Engineer: The target is a bacterial rubrerythrin diiron-binding domain-containing protein: MRVFNGYDVLQFAIRVEENGEAFYRETASMMVDNDVRDLFTRLAGEEINHKKTFEGMLAQLRDYQPPETYDGEYLMYLKSYIDGKAIFKDHPKIPEMAKARDREGALDFAIQREADSILYYEEMKKFAGEKHASVIDRIIAEERNHFVTLVAAKANRA

The starting design is a 63-residue minibinder: PRPLTRKERYERLVARFVRQAEEIERIQRENAGGSPVTRRILDIAYNEAESLAAYFEALAEAE

The two are predicted to dock like this:
């Protein structure tokens, strides 16, 4: 039985970016609204840049074991996010997914994905150690900017 | 070879994300006795793959 380690965490980060690029690219191609299409196209490109950054980290990585505990602030944030996600999953508003194709549904899902990415990368810092923490913080800041931009696009529907 | 239709592209993405979710579920079982950090990050990764599968399944059905 293989212990999930820092190498695996980085491989999954690369996968998160690949999944994000695919999401933004495919959903951009179905958007009627030019502003959302252009936004999603740009975000797809930024996901590719993050993937390249993580690929560079992976090439330098030696095996790294996670710490036994989180700091309290991060645990509270993670708990709140997971509780929100479980509630959303247990009562999905999207099983009749006609909304997945429209502006609101695509933006709602994109916002959720950015939140997931931020949580993942905050957790990943615990595996990566100090050497890569500042680079990961930069990516987290970019993901937070994506989140804010998407929320603004959703609010600006009129 | 003919280009994939939009529905076919979505179906390929569903298969990809389902495979990712299945892989992560196996890793979760293998790490059930692991640290809280490990279990939490695997939960986040699982939810990401599962939600993407559901989203593109809905898009494929709408085609």
């Amino acid at each position: 039985m293989r212990v999930f380690n820092g190498y695996d965490v980085l491989q999954f980060a690369i996968r998160v970016e690949e999944n994000g690029e695919a999401f933004y690219r495919e959903t951009a191609s179905m958007m009627v609204d030019n502003d959302v299409r252009d936004l999603f196209t740009r975000l797809a490109g930024e996901e590719i840049n993050h993937k390249k950054t993580f690929e560079g980290m992976l090439a330098q990585l030696r095996d790294y074991q996670p710490p036994e505990t989180y700091d309290g602030e991060y645990l509270m944030y993670l708990k709140s996010y997971i509780d929100g996600k479980a509630i959303f999953k247990d009562h999905p508003k999207i099983p009749e997914m006609a909304k997945a194709r429209d502006r609101e549904g695509a933006l709602d899902f994109a916002i959720q994905r950015e939140a997931d990415s931020i949580l993942y990368y905050e957790e990943m810092k615990k595996f990566a150690g100090e050497k890569h923490a500042s680079v990961i913080d930069r990516i987290i800041a970019e993901e937070r900017n994506h989140f804010v931009t998407l929320v603004a696009a959703k609010a600006n529907r009129a | 070879p003919r280009p994939l239709t939009r529905k076919e592209r979505y179906e390929r993405l569903v298969a990809r994300f389902v495979r990712q979710a299945e892989e992560i579920e196996r890793i979760q079982r293998e790490n059930a006795g692991g640290s809280p950090v490990t279990r939490r990050i695997l939960d986040i990764a699982y939810n990401e793959a599962e939600s993407l599968a559901a989203y593109f399944e809905a898009l494929a059905e709408a085609e």

What is the site like?

Analyst: It is mostly helical. The binder's two helices cover the target's F4, F12, F23, F109, Y120 and F127, and form salt bridges with its R15, E26, R101 and R113. All structures and binding effects here are computed, not measured. Each mutant is compared with the reference, the best design so far.

Engineer: I'm planning to introduce I41->W/Y55->E. What happens to binding?

Analyst: Predicted binding falls sharply, with no reliable pose. Binder I41 sits among the target's F4, V9, Y120 and F127, where tryptophan may be too bulky. Glutamate at 55 puts a charge where a ring meets the target's F23 and F109. Either could be responsible.

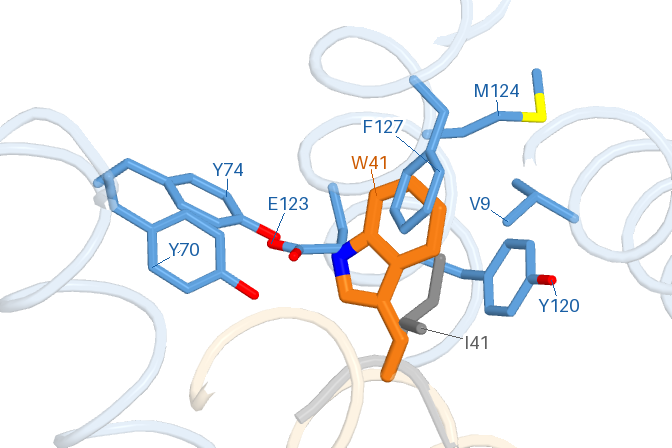
I41->W near target V9, Y120 and F127, with old side chains gray, new ones orange and target residues blue. Throughout, dashed lines are the polar contacts of just the one model drawn; the text follows the consensus of the predictions, so the two can differ.

Engineer: Is R9->Q/V37->Y a gain-of-affinity mutant?

Analyst: No, predicted affinity drops. Glutamine gives up the salt bridge to target E26. Tyrosine keeps target F127 but trades P66 and Y70 for P67 and Y74, which apparently does not compensate.

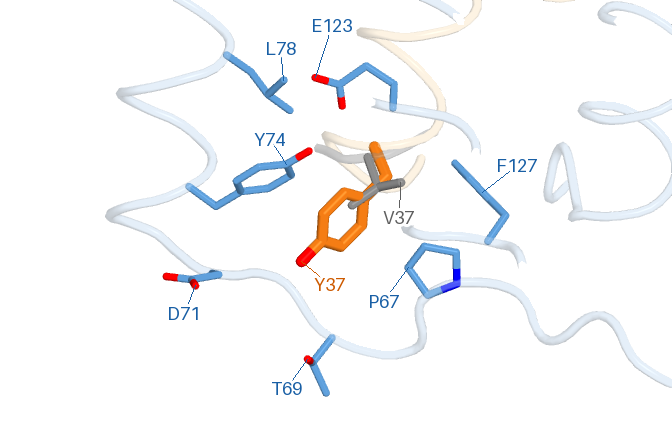
V37->Y near target P67, Y74 and F127.

Engineer: Can I order R6->M/E48->R/F56->Q without worrying about losing binding?

Analyst: No, a large loss is predicted, and the pose is uncertain. Binder E48 pairs with target R113, so arginine probably brings repulsion. Glutamine removes a ring from the target's F23. Methionine removes a like charge near target R101, but any benefit is hidden.

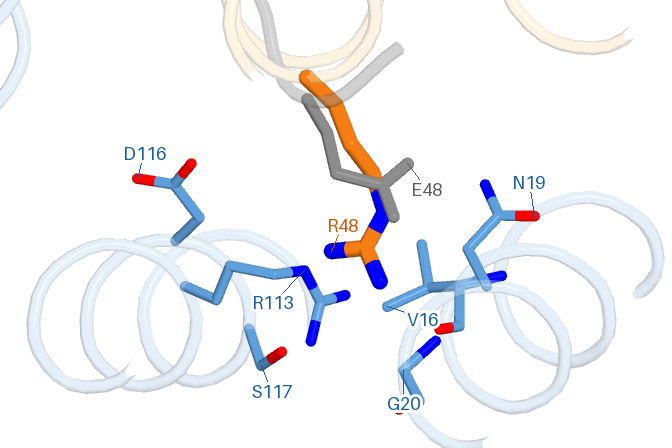
E48->R near target N19, R113 and D116.

Engineer: What happens with I44->L/Y55->F?

Analyst: Predicted binding stays put. Leucine still lies against the target's L119 and Y120. Phenylalanine keeps its contacts with target F23 and F109 but loses the hydrogen bond to the A100 backbone, so that bond looks dispensable.

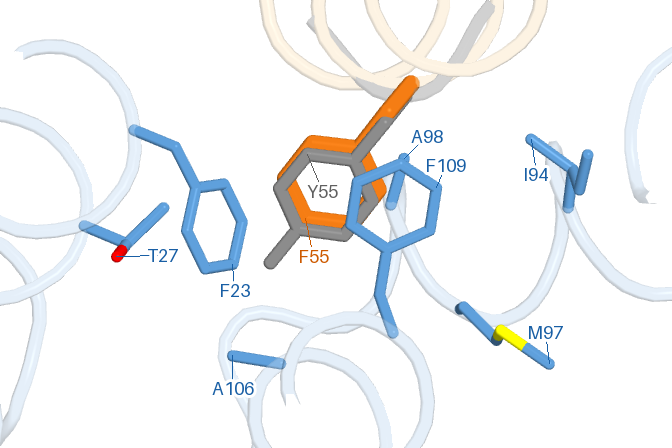
Y55->F near target F23, T27 and F109.

Engineer: Does V37->A/A54->P/Y55->F gain affinity?

Analyst: No, modelled affinity falls steeply and the pose moves. Alanine keeps only target F127, and binder L52 loses target F23. Proline touches target P92 but probably distorts the binder's second helix. It is a likelier culprit than the previously tolerated Y55->F, though nothing isolates it.

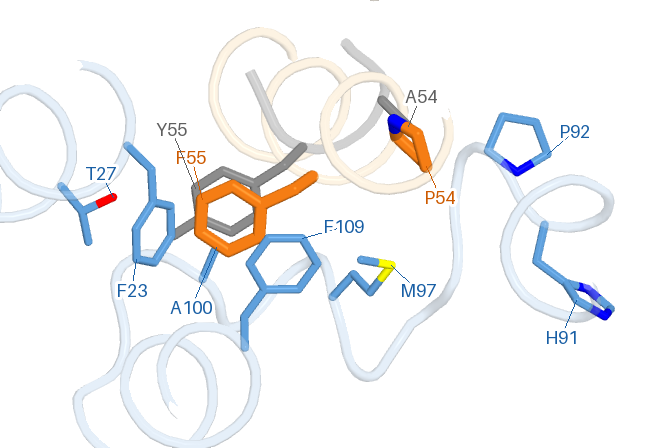
Y55->F and A54->P near target F23, P92 and F109.

Engineer: Is R9->F/Q20->P/E48->Q safe to order?

Analyst: No, binding is expected to drop heavily, with no dependable pose. The salt bridges to target E26 and R113 cannot form. Proline also replaces a glutamine that hydrogen-bonds to target N19, and may kink the first helix.

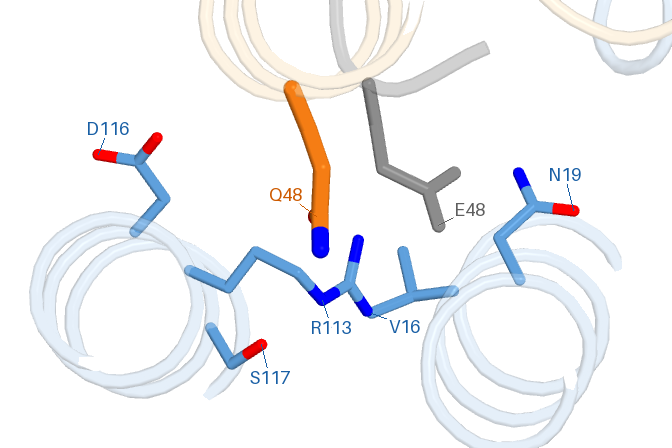
E48->Q near target V16, N19 and R113.

Engineer: Suppose I introduce F17->Y/E48->Y. How does binding respond?

Analyst: It decreases in the model. Position 17 still touches target N19. Tyrosine 48 replaces the salt bridge and N19 contacts with hydrogen bonds to the target's R113 and V16 backbone. Binder Y55 and L59 also leave target A100. The contacts single out no cause.

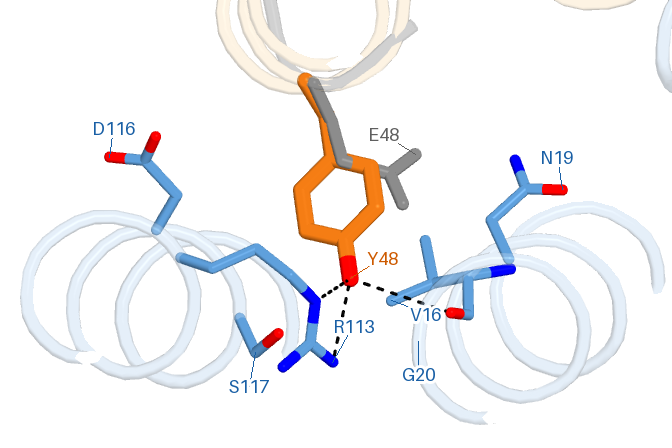
E48->Y near target V16, R113 and D116.

Engineer: Would F17->D/E50->S/S51->A raise affinity?

Analyst: No, computed affinity declines and the binder repositions. Aspartate hardly reaches target N19, where the ring used to rest. Serine picks up target I87, and alanine adds H91 to F109, but these gains seem insufficient.

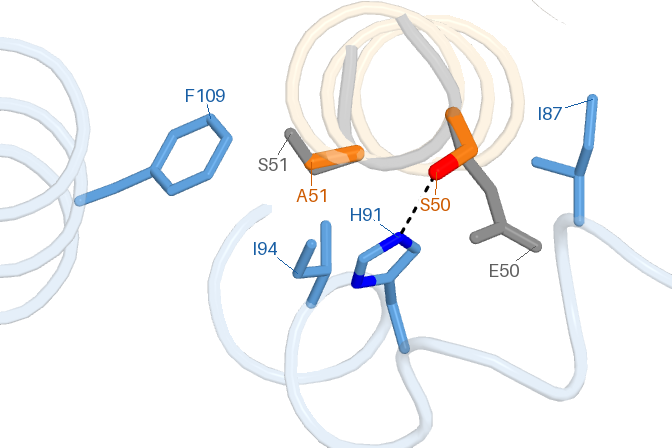
S51->A and E50->S near target I87, H91 and F109.

Engineer: Can I order L13->G/L42->F without losing binding?

Analyst: No, predicted binding is far weaker, and no convincing pose emerges. Glycine removes packing against target E26 and tends to loosen helices. Phenylalanine may crowd target F4, which leucine already touches.

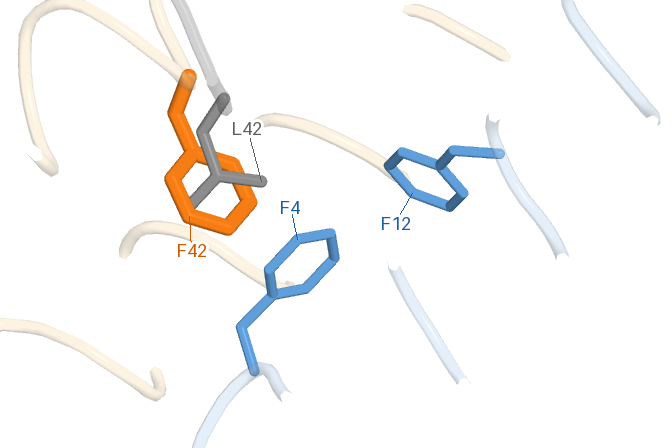
L42->F near target F4 and F12.

Engineer: I'm planning E23->Q/L52->Y/A62->N. What happens?

Analyst: Predicted binding is about the same. Tyrosine retains leucine's contacts with the target's N19, F23, F109 and R113. The salt bridge to target R15 and the backbone hydrogen bond to R101 disappear, so neither seems essential here. The starting design remains the reference.

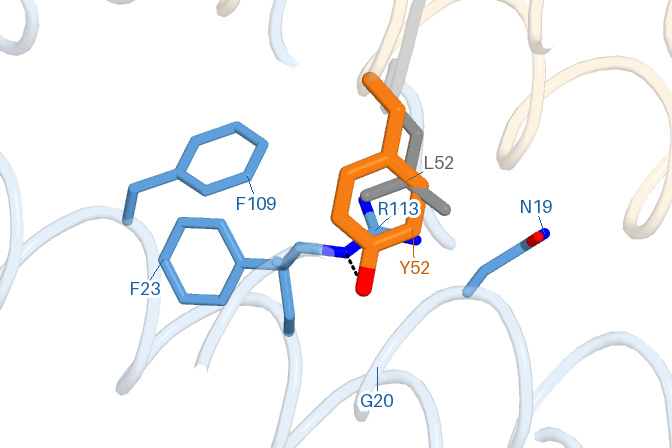
L52->Y near target N19, F23 and F109.

Engineer: Is V37->A/I44->L/E57->L a gain in affinity?

Analyst: Yes, predicted affinity improves, and this becomes the reference. The pose shifts, with alanine touching only target F127 and L44 keeping target L119 and Y120. Binder E57 has no steady partner, and leucine there only grazes target I82. These contacts do not explain the gain.

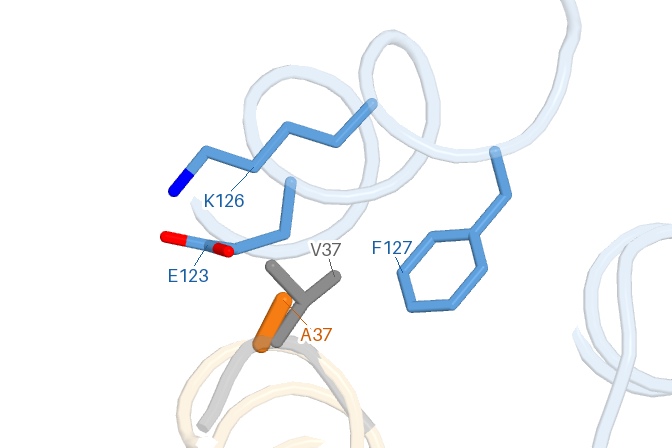
V37->A near target E123, K126 and F127.

Engineer: Could I safely order E22->D/Y55->F/A62->G?

Analyst: Yes, binding should hold steady in the model. The shorter residues at 22 and 62 nearly lose the target's Y81 and R101, respectively. The ring at 55 still covers target F23 and F109, which may matter more.

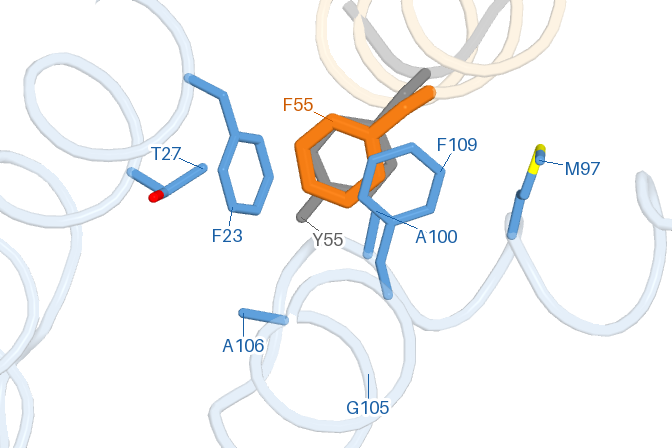
Y55->F near target F23, T27 and F109.

Engineer: What does F17->L/E23->R/A37->E/L52->E do to binding?

Analyst: It is predicted to fall drastically, leaving no trustworthy pose. Arginine would face target R15, turning attraction into repulsion. The glutamates put charge against the target's F127 and its F23 and F109, while leucine removes the ring beside target N19. The blame cannot be divided.

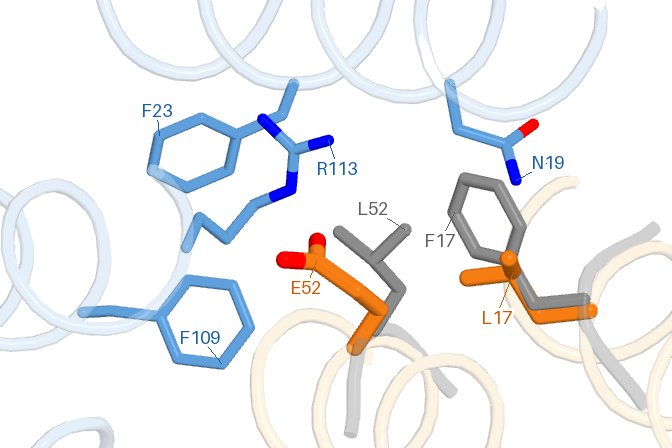
L52->E and F17->L near target N19, F23 and F109.

Engineer: Does A49->F/E61->R increase affinity?

Analyst: Yes, computed affinity rises, making this the reference. Neither original residue holds a steady target contact. Phenylalanine now rests on the target's R15 and V16, while arginine only brushes its F88 and I94. Filling unused space is the likely benefit. Binder E48 also loses target N19 and now lies near the like-charged D116.

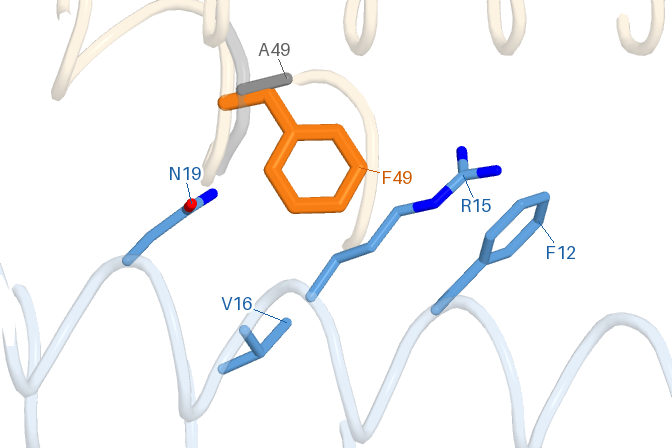
A49->F near target F12, R15 and V16.

Engineer: Can I order A15->Y/I41->V/E48->L/Y55->L without risking binding?

Analyst: Yes, binding is predicted to improve, and all these changes enter the reference. Tyrosine 15 extends from target L78 to Y81, and binder E22 gains bonds to target Y81 and K85. Leucine 48 gives up the R113 salt bridge but lies against the target's V16 and Y120, plausibly relieving repulsion from its D116. Valine keeps target F4, Y120 and F127, and leucine 55 keeps target F23 and F109. No single change can take the credit.

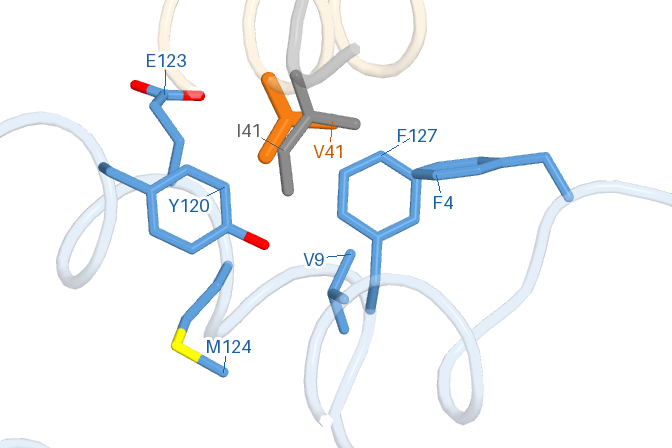
I41->V near target F4, Y120 and F127.

Engineer: And if I introduce E11->Q/E30->D?

Analyst: Expected binding barely moves, so the reference stands. Glutamine loses target I82, while aspartate settles against target M1 and hydrogen-bonds to the R2 backbone. These peripheral effects may be small or may cancel.

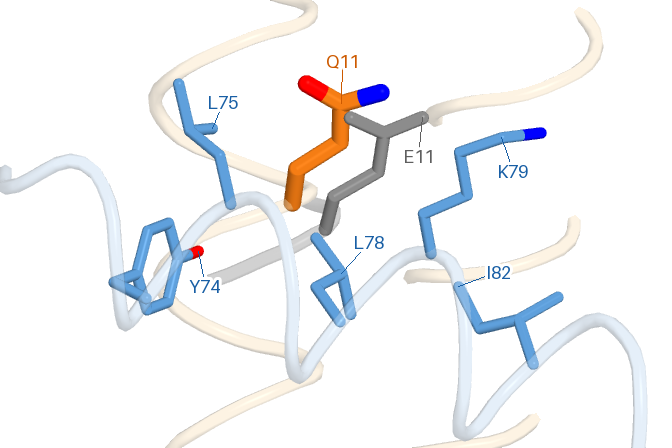
E11->Q near target L78 and I82.

Engineer: Is E11->D/F49->Y/S51->G/L52->Q a gain-of-affinity mutant?

Analyst: No, predicted affinity is much lower. Glutamine 52 loses the target's F23 and F109, and glycine nearly loses F109 too, probably uncovering that greasy patch. Aspartate leaves target I82. Tyrosine 49 adds a hydrogen bond to the target's F12 backbone, without rescuing the mutant.

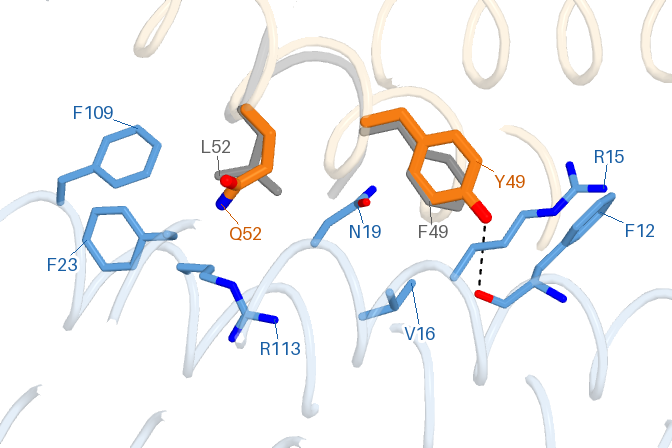
F49->Y and L52->Q near target F12, F23 and F109.

Engineer: Which design is best overall?

Analyst: The one carrying A15->Y/V37->A/I41->V/I44->L/E48->L/A49->F/Y55->L/E57->L/E61->R. Its modelled interface is confident, and its predicted binding is far better than the start's: PRPLTRKERYERLVYRFVRQAEEIERIQRENAGGSPATRRVLDLAYNLFESLAALFLALARAE

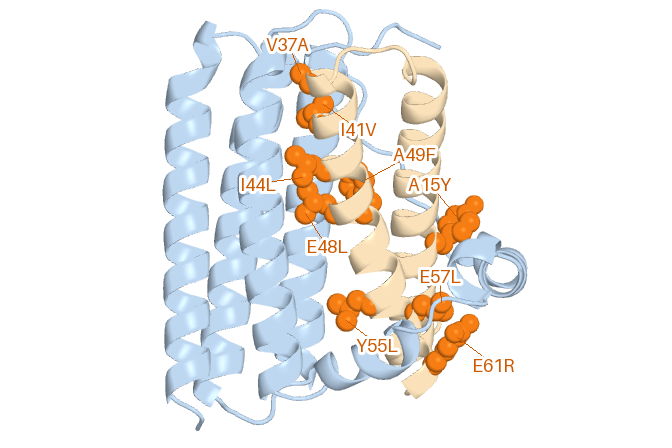
The final complex, with the target pale blue, the binder pale orange and side chains that differ from the start as orange spheres.

Engineer: What does this target want from a binder?

Analyst: The predictions favor a largely hydrophobic second helix. That means a small residue at 37 beside target F127, and aliphatic residues at 41, 42 and 44 for the target's F4, L119 and Y120. Leucine at 48 and phenylalanine at 49 suit target V16 and its neighbors. Positions 52, 55 and 56 cover target F23, with 52 and 55 also reaching F109, and leucine or a suitable ring works there.

On the first helix, they favor Y15 against target L78 and Y81, and F17 beside target N19. The best design also pairs binder R9, E22 and E23 with target E26, K85 and R15, though the last pair looks optional.

They disfavor mid-helix proline or glycine, bulky rings at 41 or 42, arginine facing target R15 or R113, and glutamate or glutamine over target F23 and F109. Every mutant combines changes, so each of these preferences is an inference.